# Design review: a minibinder for a bacterial nuclear transport factor 2 family protein

Target, a bacterial nuclear transport factor 2 family protein: MRLAYRVPLLAAALLLSACASQGPEPIPAQSAELEIESIETVIRNQAEAWNRGDIDAFMEGYLRSPELRFASGGTVTHGFEPTLSRYKDRYDTRTAMGTLSFTELETVLLSEDAAVVHGRWQLARDLDAPSGLFTLVFRKISGDWQIISDTTTSAN

Starting binder: DSDEEAENAALAKLSDDDLVDYFGEPFFGDDFNPERRRKLRAVIKEARRNGELDKLFKYLRRPRN

Co-folded model of the target and the binder:
């Protein structure tokens, strides 16, 4: 037990010892599986929204905050509303949106309320099939997993 | 932007076949083949029918990723 409050804080050390005994614990395997499924459901719901042409619903996977970070194509956009506008400007027709799929998902739980997801995106479009890699940082906020940082690349 | 609007207006007067010739090689590069010509023509025809040519032209001008 680390004793950060040596002499004057023995009573505080008892309180901190009780608090410290509740420090981060490994996530049980069965609980981790449920959290991973919940996180990947957010991503699947995003693809479903995209594939019906609903960018507003697609954006529901992202944290609604000025602190949201979206990086792609050498440009970083900060905030939910600027990111929504960036998507709508880029994908302003069904031809541009195409059919979105995700593959190669790798979800890493970092804690009870933080995770990283790596994956591959692809758009199936009438005229082309662009693809790339992404890394998403998730936080669990008020019981809901939300994307707080999205770094997305294109494979050409 | 007014230059893009003027160009779009001029392009919208072209036939579907002329638009295919205008955009095909720039968009597809060396991959422009008969199948891609047919697909592009179908997309242009649909966009013209739906009044969405301006949006399609914007899409076709983007650098390929």
């Amino acid at each position: 037990m680390r004793l950060a409050y040596r002499v004057p804080l023995l009573a505080a050390a008892l309180l901190l010892s009780a608090c410290a005994s509740q420090g981060p614990e490994p996530i049980p395997a069965q609980s981790a599986e449920l959290e991973i499924e919940s996180i990947e459901t957010v991503i699947r719901n995003q693809a479903e929204a995209w594939n019906r042409g609903d960018i507003d619903a697609f954006m529901e996977g992202y944290l609604r905050s000025p602190e949201l970070r979206f990086a792609s194509g050498g440009t970083v956009t900060h905030g939910f509303e600027p990111t929504l506008s960036r998507y709508k400007d880029r994908y302003d027709t069904r031809t541009a949106m195409g059919t979105l799929s995700f593959t190669e998902l790798e979800t890493v739980l970092l804690s009870e309320d933080a995770a990283v997801v790596h994956g591959r995106w692809q758009l199936a479009r009438d005229l082309d099939a662009p693809s790339g890699l992404f890394t998403l940082v998730f936080r669990k906020i008020s019981g809901d997993w939300q994307i707080i940082s999205d770094t997305t690349t294109s494979a050409n | 932007d007014s230059d893009e609007e003027a160009e779009n207006a001029a392009l919208a007067k072209l036939s579907d076949d002329d638009l295919v010739d205008y955009f095909g090689e720039p968009f597809f590069g060396d991959d422009f083949n008969p199948e891609r010509r047919r697909k592009l023509r179908a997309v242009i025809k649909e966009a013209r029918r739906n009044g969405e040519l301006d949006k399609l032209f914007k899409y076709l001008r983007r650098p390929r990723n």

All structures and outcomes here are computed predictions, untested by experiment.

## Candidate 1

The binder takes Leu40Tyr, Leu60Trp and Arg62Asp. Leu40 rests against target Leu127, which Leu60 only grazes, while Arg62 lies along target Arg90 and hydrogen-bonds to its backbone.

Predicted affinity is lower, so the starting binder remains the working design. No reliable binding pose emerges. The larger rings may crowd Leu127, and aspartate, although opposite in charge to Arg90, cannot donate arginine's hydrogen bond.

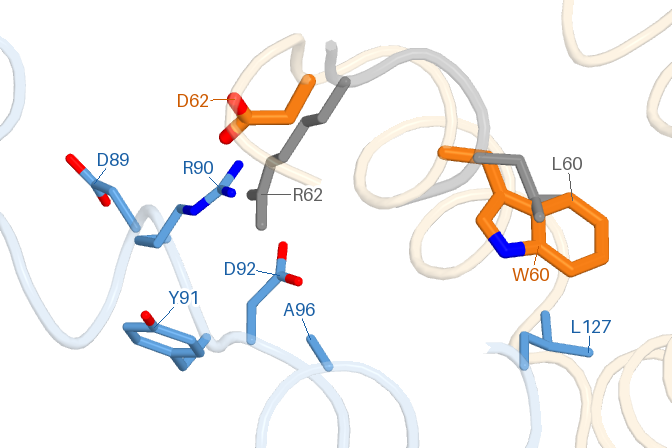
Arg62Asp and Leu60Trp overlaid on the earlier pose near target Arg90 and Leu127, with old side chains gray, new ones orange and target residues blue. The close-ups each come from a single predicted structure, whose polar contacts are dashed; only those that persist from model to model count as bonds in the text.

## Candidate 2

Phe27Gln and Lys39Arg change residues that meet target Leu127, the lysine only faintly. Lys55Met replaces a side chain lying against target Asp92 and Thr93.

The set is predicted to be harmful and is dropped. The binder's placement becomes uncertain, possibly because a positive charge beside Asp92 is gone.

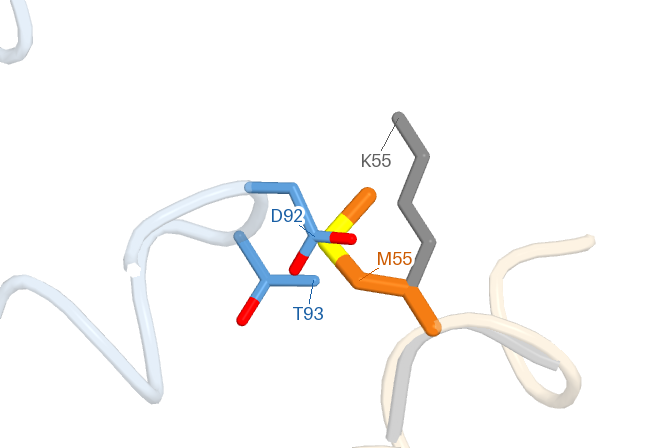
Lys55Met overlaid on the earlier pose beside target Asp92 and Thr93.

## Candidate 3

Tyr59His and Pro63Ile both sit in binder helix 4. Tyr59 contacts target Thr95, Ala96 and Arg125 and hydrogen-bonds to Arg125 and Asp128; Pro63 brushes target Arg90.

Predicted affinity is higher, and this becomes the working design. His59 keeps the Ala96 and Arg125 contacts without the hydrogen bonds, and Ile63 settles against target Leu127 and Asp128. Elsewhere, binder Glu52 gains a hydrogen bond to target Thr93, while binder Phe27 and Val43 leave Leu127. Replacing proline may steady the helix and add hydrophobic cover, though neither substitution is tested alone.

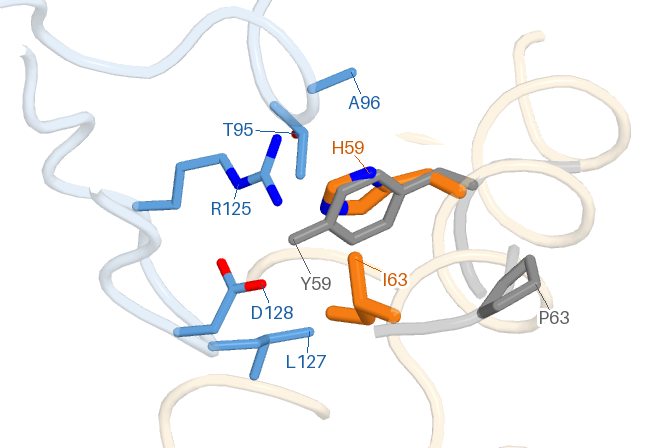
Tyr59His and Pro63Ile with target Ala96, Arg125, Leu127 and Asp128.

## Candidate 4

Arg36Met replaces a helix 3 residue that hydrogen-bonds to the backbone of target Leu127. Ala10Glu and Lys45Ala alter positions with no lasting target contact.

Together they are predicted to be harmless but bring no gain, and are not kept. Met36 leans on Leu127, perhaps compensating for the lost bond, while the other two stay off the interface.

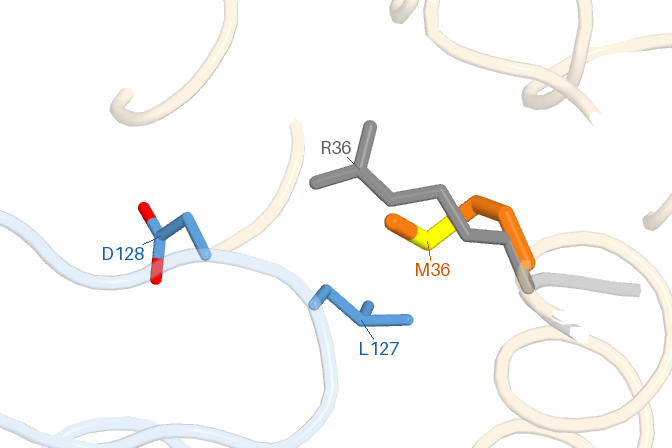
Arg36Met beside target Leu127 and Asp128.

## Candidate 5

Asn8Asp, outside the interface in helix 1, accompanies Lys39Arg, where the lysine skims target Asp126 and Leu127.

Predicted affinity is lower, and the working design stands. Neither position changes its contacts, yet binder Arg36, Glu52 and Lys55 lose their hydrogen bonds to the target. The local contacts do not explain why.

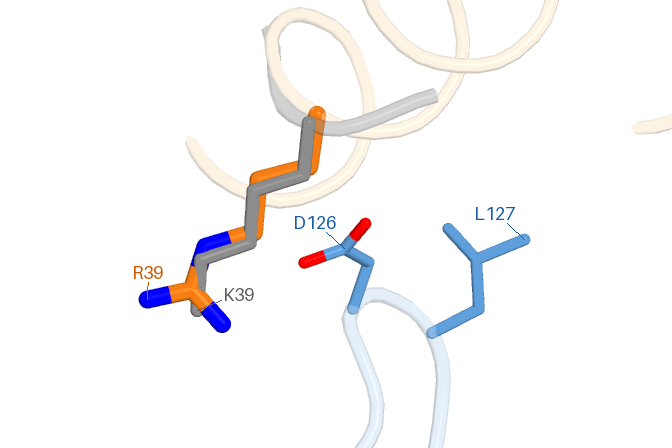
Lys39Arg near target Asp126 and Leu127.

## Candidate 6

His59Trp enlarges the ring lying against target Ala96 and Arg125. Asp21Ala and Gly24Leu change helix 2 positions without steady target contacts.

This combination is predicted to be very harmful and is discarded. No dependable pose is found. Tryptophan may be too bulky here, or leucine in place of glycine may disturb the binder's fold.

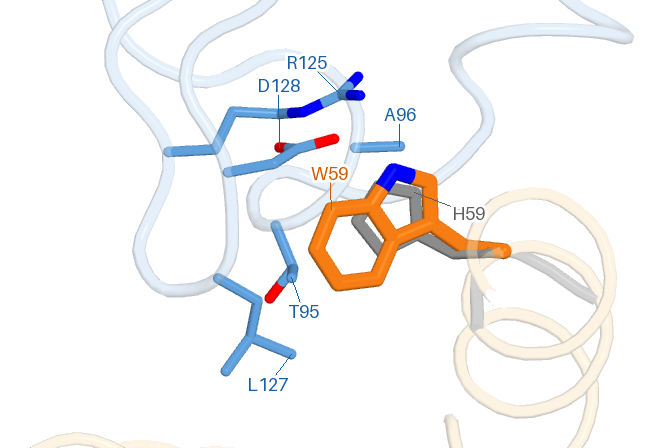
His59Trp overlaid on the earlier pose near target Ala96 and Arg125.

## Candidate 7

Arg36Lys, Glu52Met and Lys55Leu each replace a hydrogen-bonding residue. Their respective partners on the target are the Leu127 backbone, Thr93 and the Asp92 backbone.

Predicted affinity is much lower, so none is retained. The complex has no clear arrangement; plausibly, two hydrophobic side chains are a poor match for the polar Asp92 and Thr93 loop.

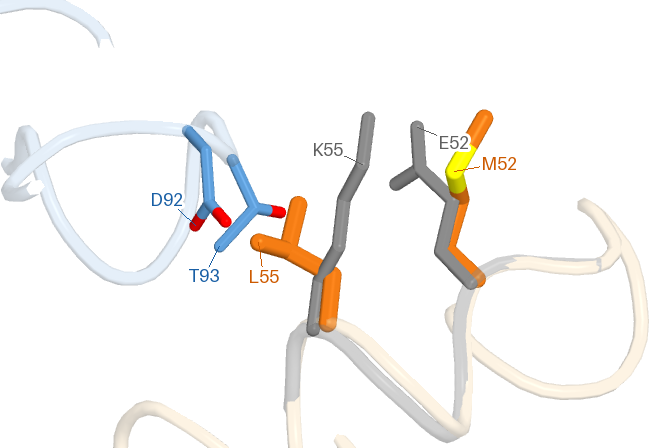
Lys55Leu and Glu52Met overlaid on the earlier pose by target Asp92 and Thr93.

## Candidate 8

Lys39Val and Val43Arg lie a turn apart in helix 3. Lys39 lightly meets target Asp126 and Leu127, and Val43 sits against Asp126.

The pair is predicted to be strongly harmful and is set aside. The binder cannot be placed reliably. Arginine would complement Asp126 in charge, but may not fit the space valine occupies.

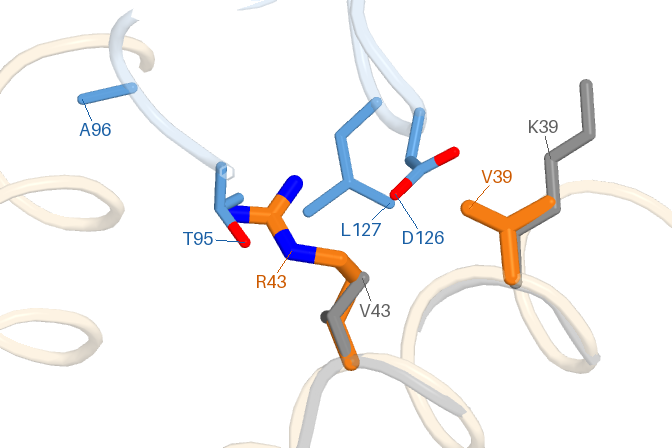
Val43Arg and Lys39Val overlaid on the earlier pose near target Asp126 and Leu127.

## Candidate 9

Leu40Met alters a contact with target Leu127, and Lys55Asn shortens the residue that lies along target Asp92 and Thr93 and bonds to the Asp92 backbone.

With predicted affinity far lower, both are dropped. The pose is uncertain. Asparagine lacks lysine's reach and charge, and flexible methionine may fit less snugly than leucine.

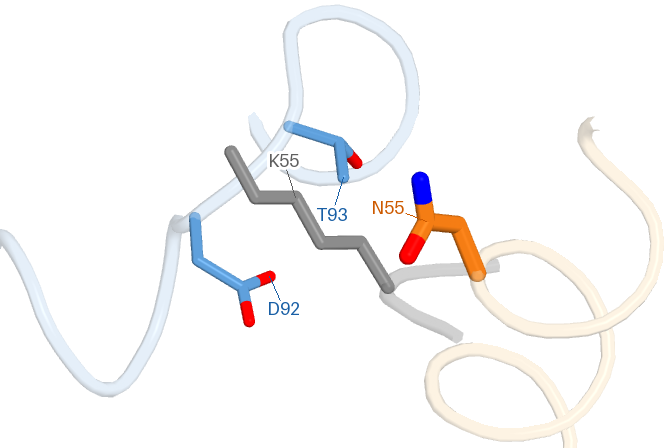
Lys55Asn beside target Asp92 and Thr93.

## Candidate 10

This candidate combines Val43Lys, Lys55Ser and His59Met. Val43 touches target Asp126, Lys55 target Asp92 and Thr93, and His59 target Ala96 and Arg125.

The trio is predicted to be very harmful, leaving the working design unchanged. No convincing pose remains, and with separate patches disturbed at once, the cause cannot be assigned.

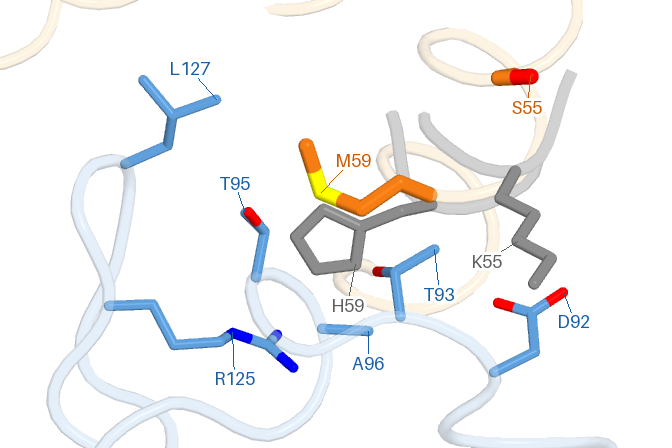
His59Met and Lys55Ser with target Asp92, Thr93, Ala96 and Arg125.

## Candidate 11

Asp31Arg changes a loop residue with no steady target contact. It comes with Arg36Met, at the hydrogen bond to target Leu127's backbone, and Lys39Arg, at the fringe of target Asp126 and Leu127.

The substitutions are predicted to be helpful, and all enter the working design. Met36 presses on Leu127, Arg31 grazes it and Arg39 stays peripheral, while binder Glu52 and Lys55 lose their hydrogen bonds to the target. Asp31Arg is the new ingredient and may suit the acidic residues flanking Leu127, but its effect is not isolated.

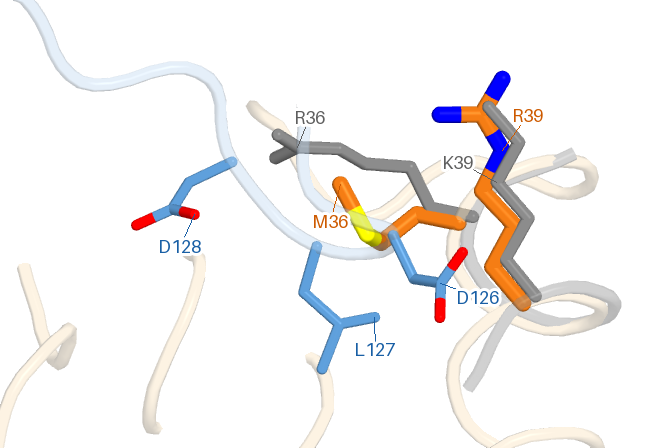
Arg36Met and Lys39Arg with target Asp126, Leu127 and Asp128.

## Candidate 12

Met36Leu and Lys55Arg are conservative substitutions, the first against target Leu127 and the second against target Asp92 and Thr93.

Predicted affinity is lower, and neither is kept. Both new residues preserve those contacts, and Arg55 even adds a hydrogen bond to the Asp92 backbone, so the contacts leave the decline unexplained.

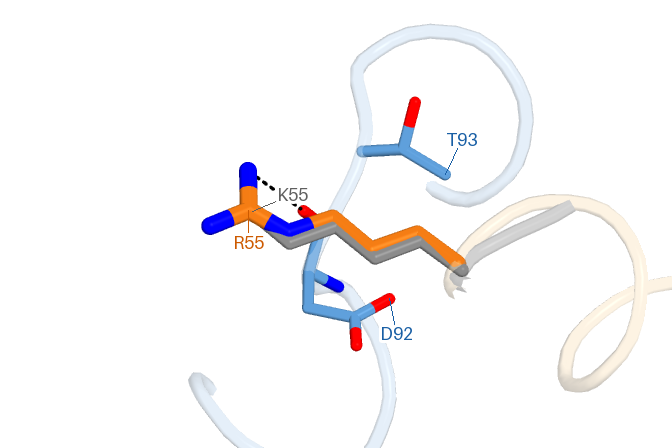
Lys55Arg beside target Asp92 and Thr93.

## Candidate 13

Ala10Glu in helix 1, Asn33Asp in a loop and Asn50Lys in helix 3 add charges where the binder has no steady hold on the target.

Predicted affinity is higher, making this the working design. The new residues also stay off the interface. Better folding or longer-range electrostatics could contribute, but no direct contact of theirs accounts for the gain.

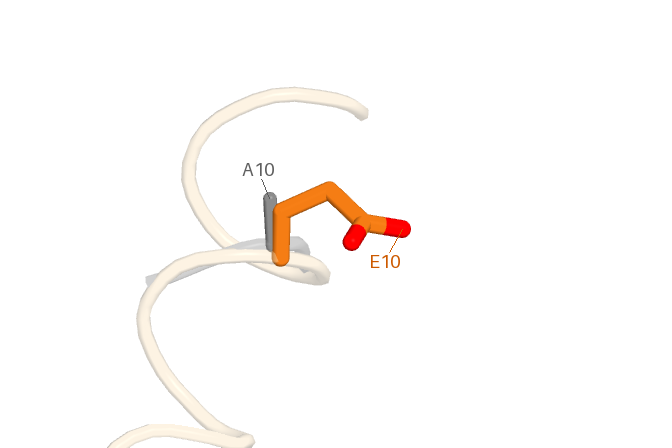
Ala10Glu, with no target residue near enough to draw.

## Candidate 14

The substitutions are Arg31Val, Lys55Asn and Arg62Tyr. In the working design, Arg31 and Arg62 hydrogen-bond to the backbones of target Leu127 and Arg90 respectively, and Lys55 lies against target Asp92 and Thr93.

They are predicted to be severely harmful and are abandoned. No trustworthy pose results, perhaps because long, positive hydrogen-bond donors are withdrawn from an aspartate-rich site.

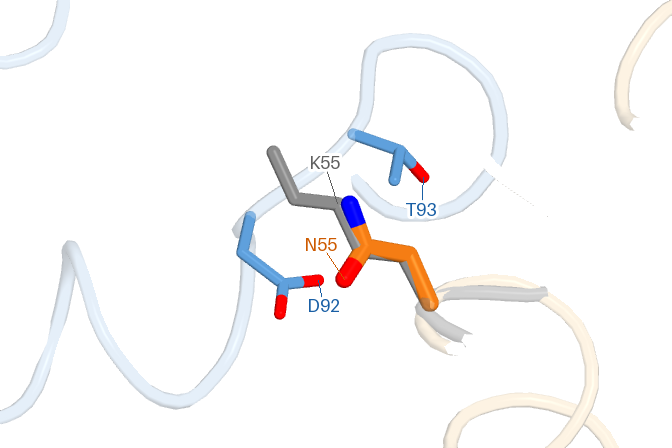
Lys55Asn overlaid on the earlier pose by target Asp92 and Thr93.

## Candidate 15

Lys58Arg is paired with His59Met. Lys58 forms salt bridges with target Asp89 and Asp92 and bonds to the Asp89 backbone; His59 touches target Ala96 and Arg125.

Predicted affinity is much lower, so the working design stays. Arg58 retains only the Asp92 bridge, while Met59 adds target Thr95 to histidine's contacts. At target Leu127, binder Val43 gains contact, but Arg31 loses its bond and Ile63 its packing. Losing Asp89 is a plausible cause, though methionine may share responsibility.

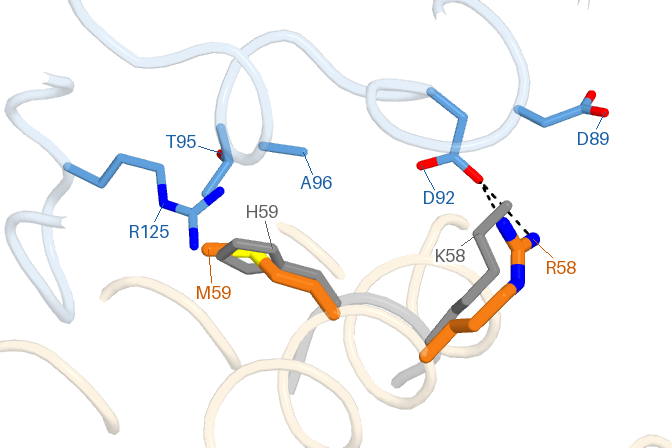
His59Met and Lys58Arg with target Asp89, Asp92, Ala96 and Arg125.

## Candidate 16

Glu52Gln and Leu60Glu change residues that just reach target Thr93 and Leu127 respectively. Ile63Tyr replaces a side chain resting on target Leu127 and Asp128.

The set is predicted to be highly harmful and is not adopted. Its pose is unresolved. Glutamate may put charge into a hydrophobic region, and tyrosine may overfill isoleucine's place.

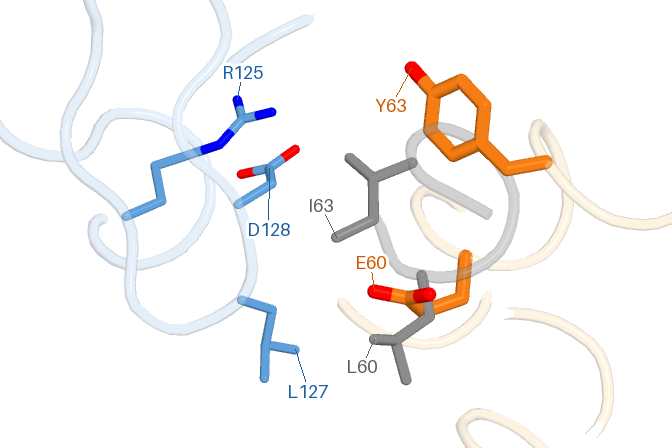
Ile63Tyr and Leu60Glu overlaid on the earlier pose near target Arg125, Leu127 and Asp128.

## Candidate 17

Phe28Trp and Leu40Glu alter two partners of target Leu127, while Val43Ala trims the side chain against target Asp126.

Predicted affinity is far lower, and the candidate is dropped. The binder finds no reliable position, probably because changes in size and charge disrupt the hydrophobic cluster around Leu127.

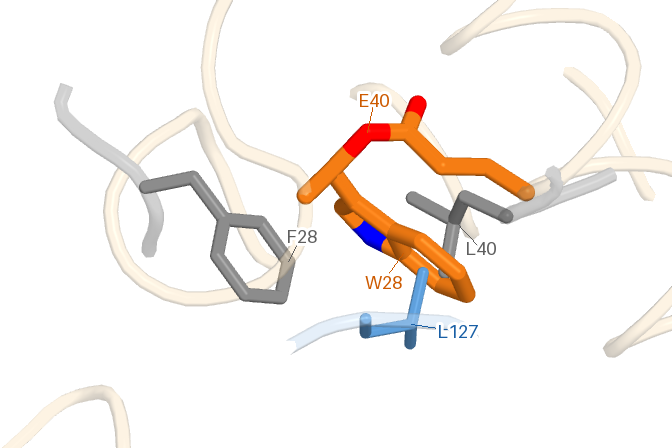
Phe28Trp and Leu40Glu overlaid on the earlier pose around target Leu127.

## Candidate 18

Asp1Ser changes the binder's first residue, which has no steady target contact. His59Tyr restores the original ring against target Ala96 and Arg125, and Ile63Arg replaces a partner of target Leu127 and Asp128.

These substitutions are predicted to be very harmful and are not kept. Tyr59 recovers its original contacts and hydrogen bonds, and binder Phe27 and Val43 return to Leu127. However, Ser1 and Arg63 hold nothing on the target, Arg31 loses its bond to Leu127 and Met36 its packing there. This suggests that enclosing Leu127 with Ile63 and Met36 matters more than tyrosine's hydrogen bonds.

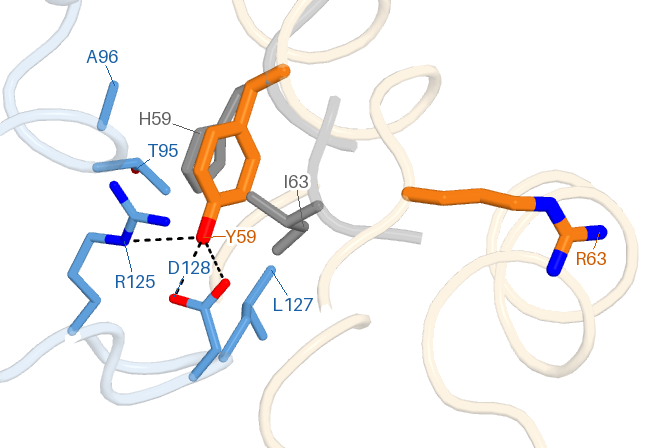
His59Tyr and Ile63Arg with target Ala96, Arg125, Leu127 and Asp128.

## The final design and what the target favors

Candidate 13 is the best design, with predicted affinity far higher than the starting binder's and a confidently modelled interface. It carries Ala10Glu, Asp31Arg, Asn33Asp, Arg36Met, Lys39Arg, Asn50Lys, Tyr59His and Pro63Ile.

Final binder: DSDEEAENAELAKLSDDDLVDYFGEPFFGDRFDPEMRRRLRAVIKEARRKGELDKLFKHLRRIRN

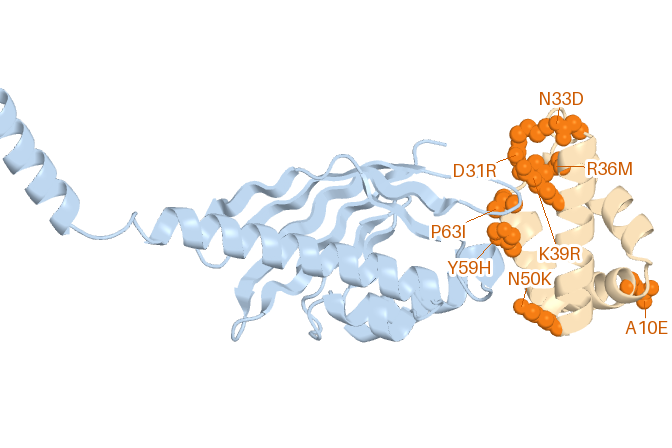
The final complex, with the target pale blue, the binder pale orange and side chains that differ from the start as orange spheres.

The predictions favor a hydrophobic cradle for target Leu127, built from binder Phe28, Met36, Leu40 and Ile63, with Arg31 bonding to that leucine's backbone. Alongside it, they favor compact binder residues: Val43 against target Asp126, and His59 against target Ala96 and Arg125.

The target's polar stretch from Asp89 to Thr93 is best matched by long, positive side chains on binder helix 4. Lys55 lies along target Asp92 and Thr93, Lys58 bridges target Asp89 and Asp92, and Arg62 bonds to the backbone of target Arg90 despite their like charges.

The predictions argue against replacing either lysine, even with arginine, and against adding charge or larger rings at binder positions 28, 40, 43, 60 and 63. Because every candidate combines substitutions, these preferences are inferred from groups of changes.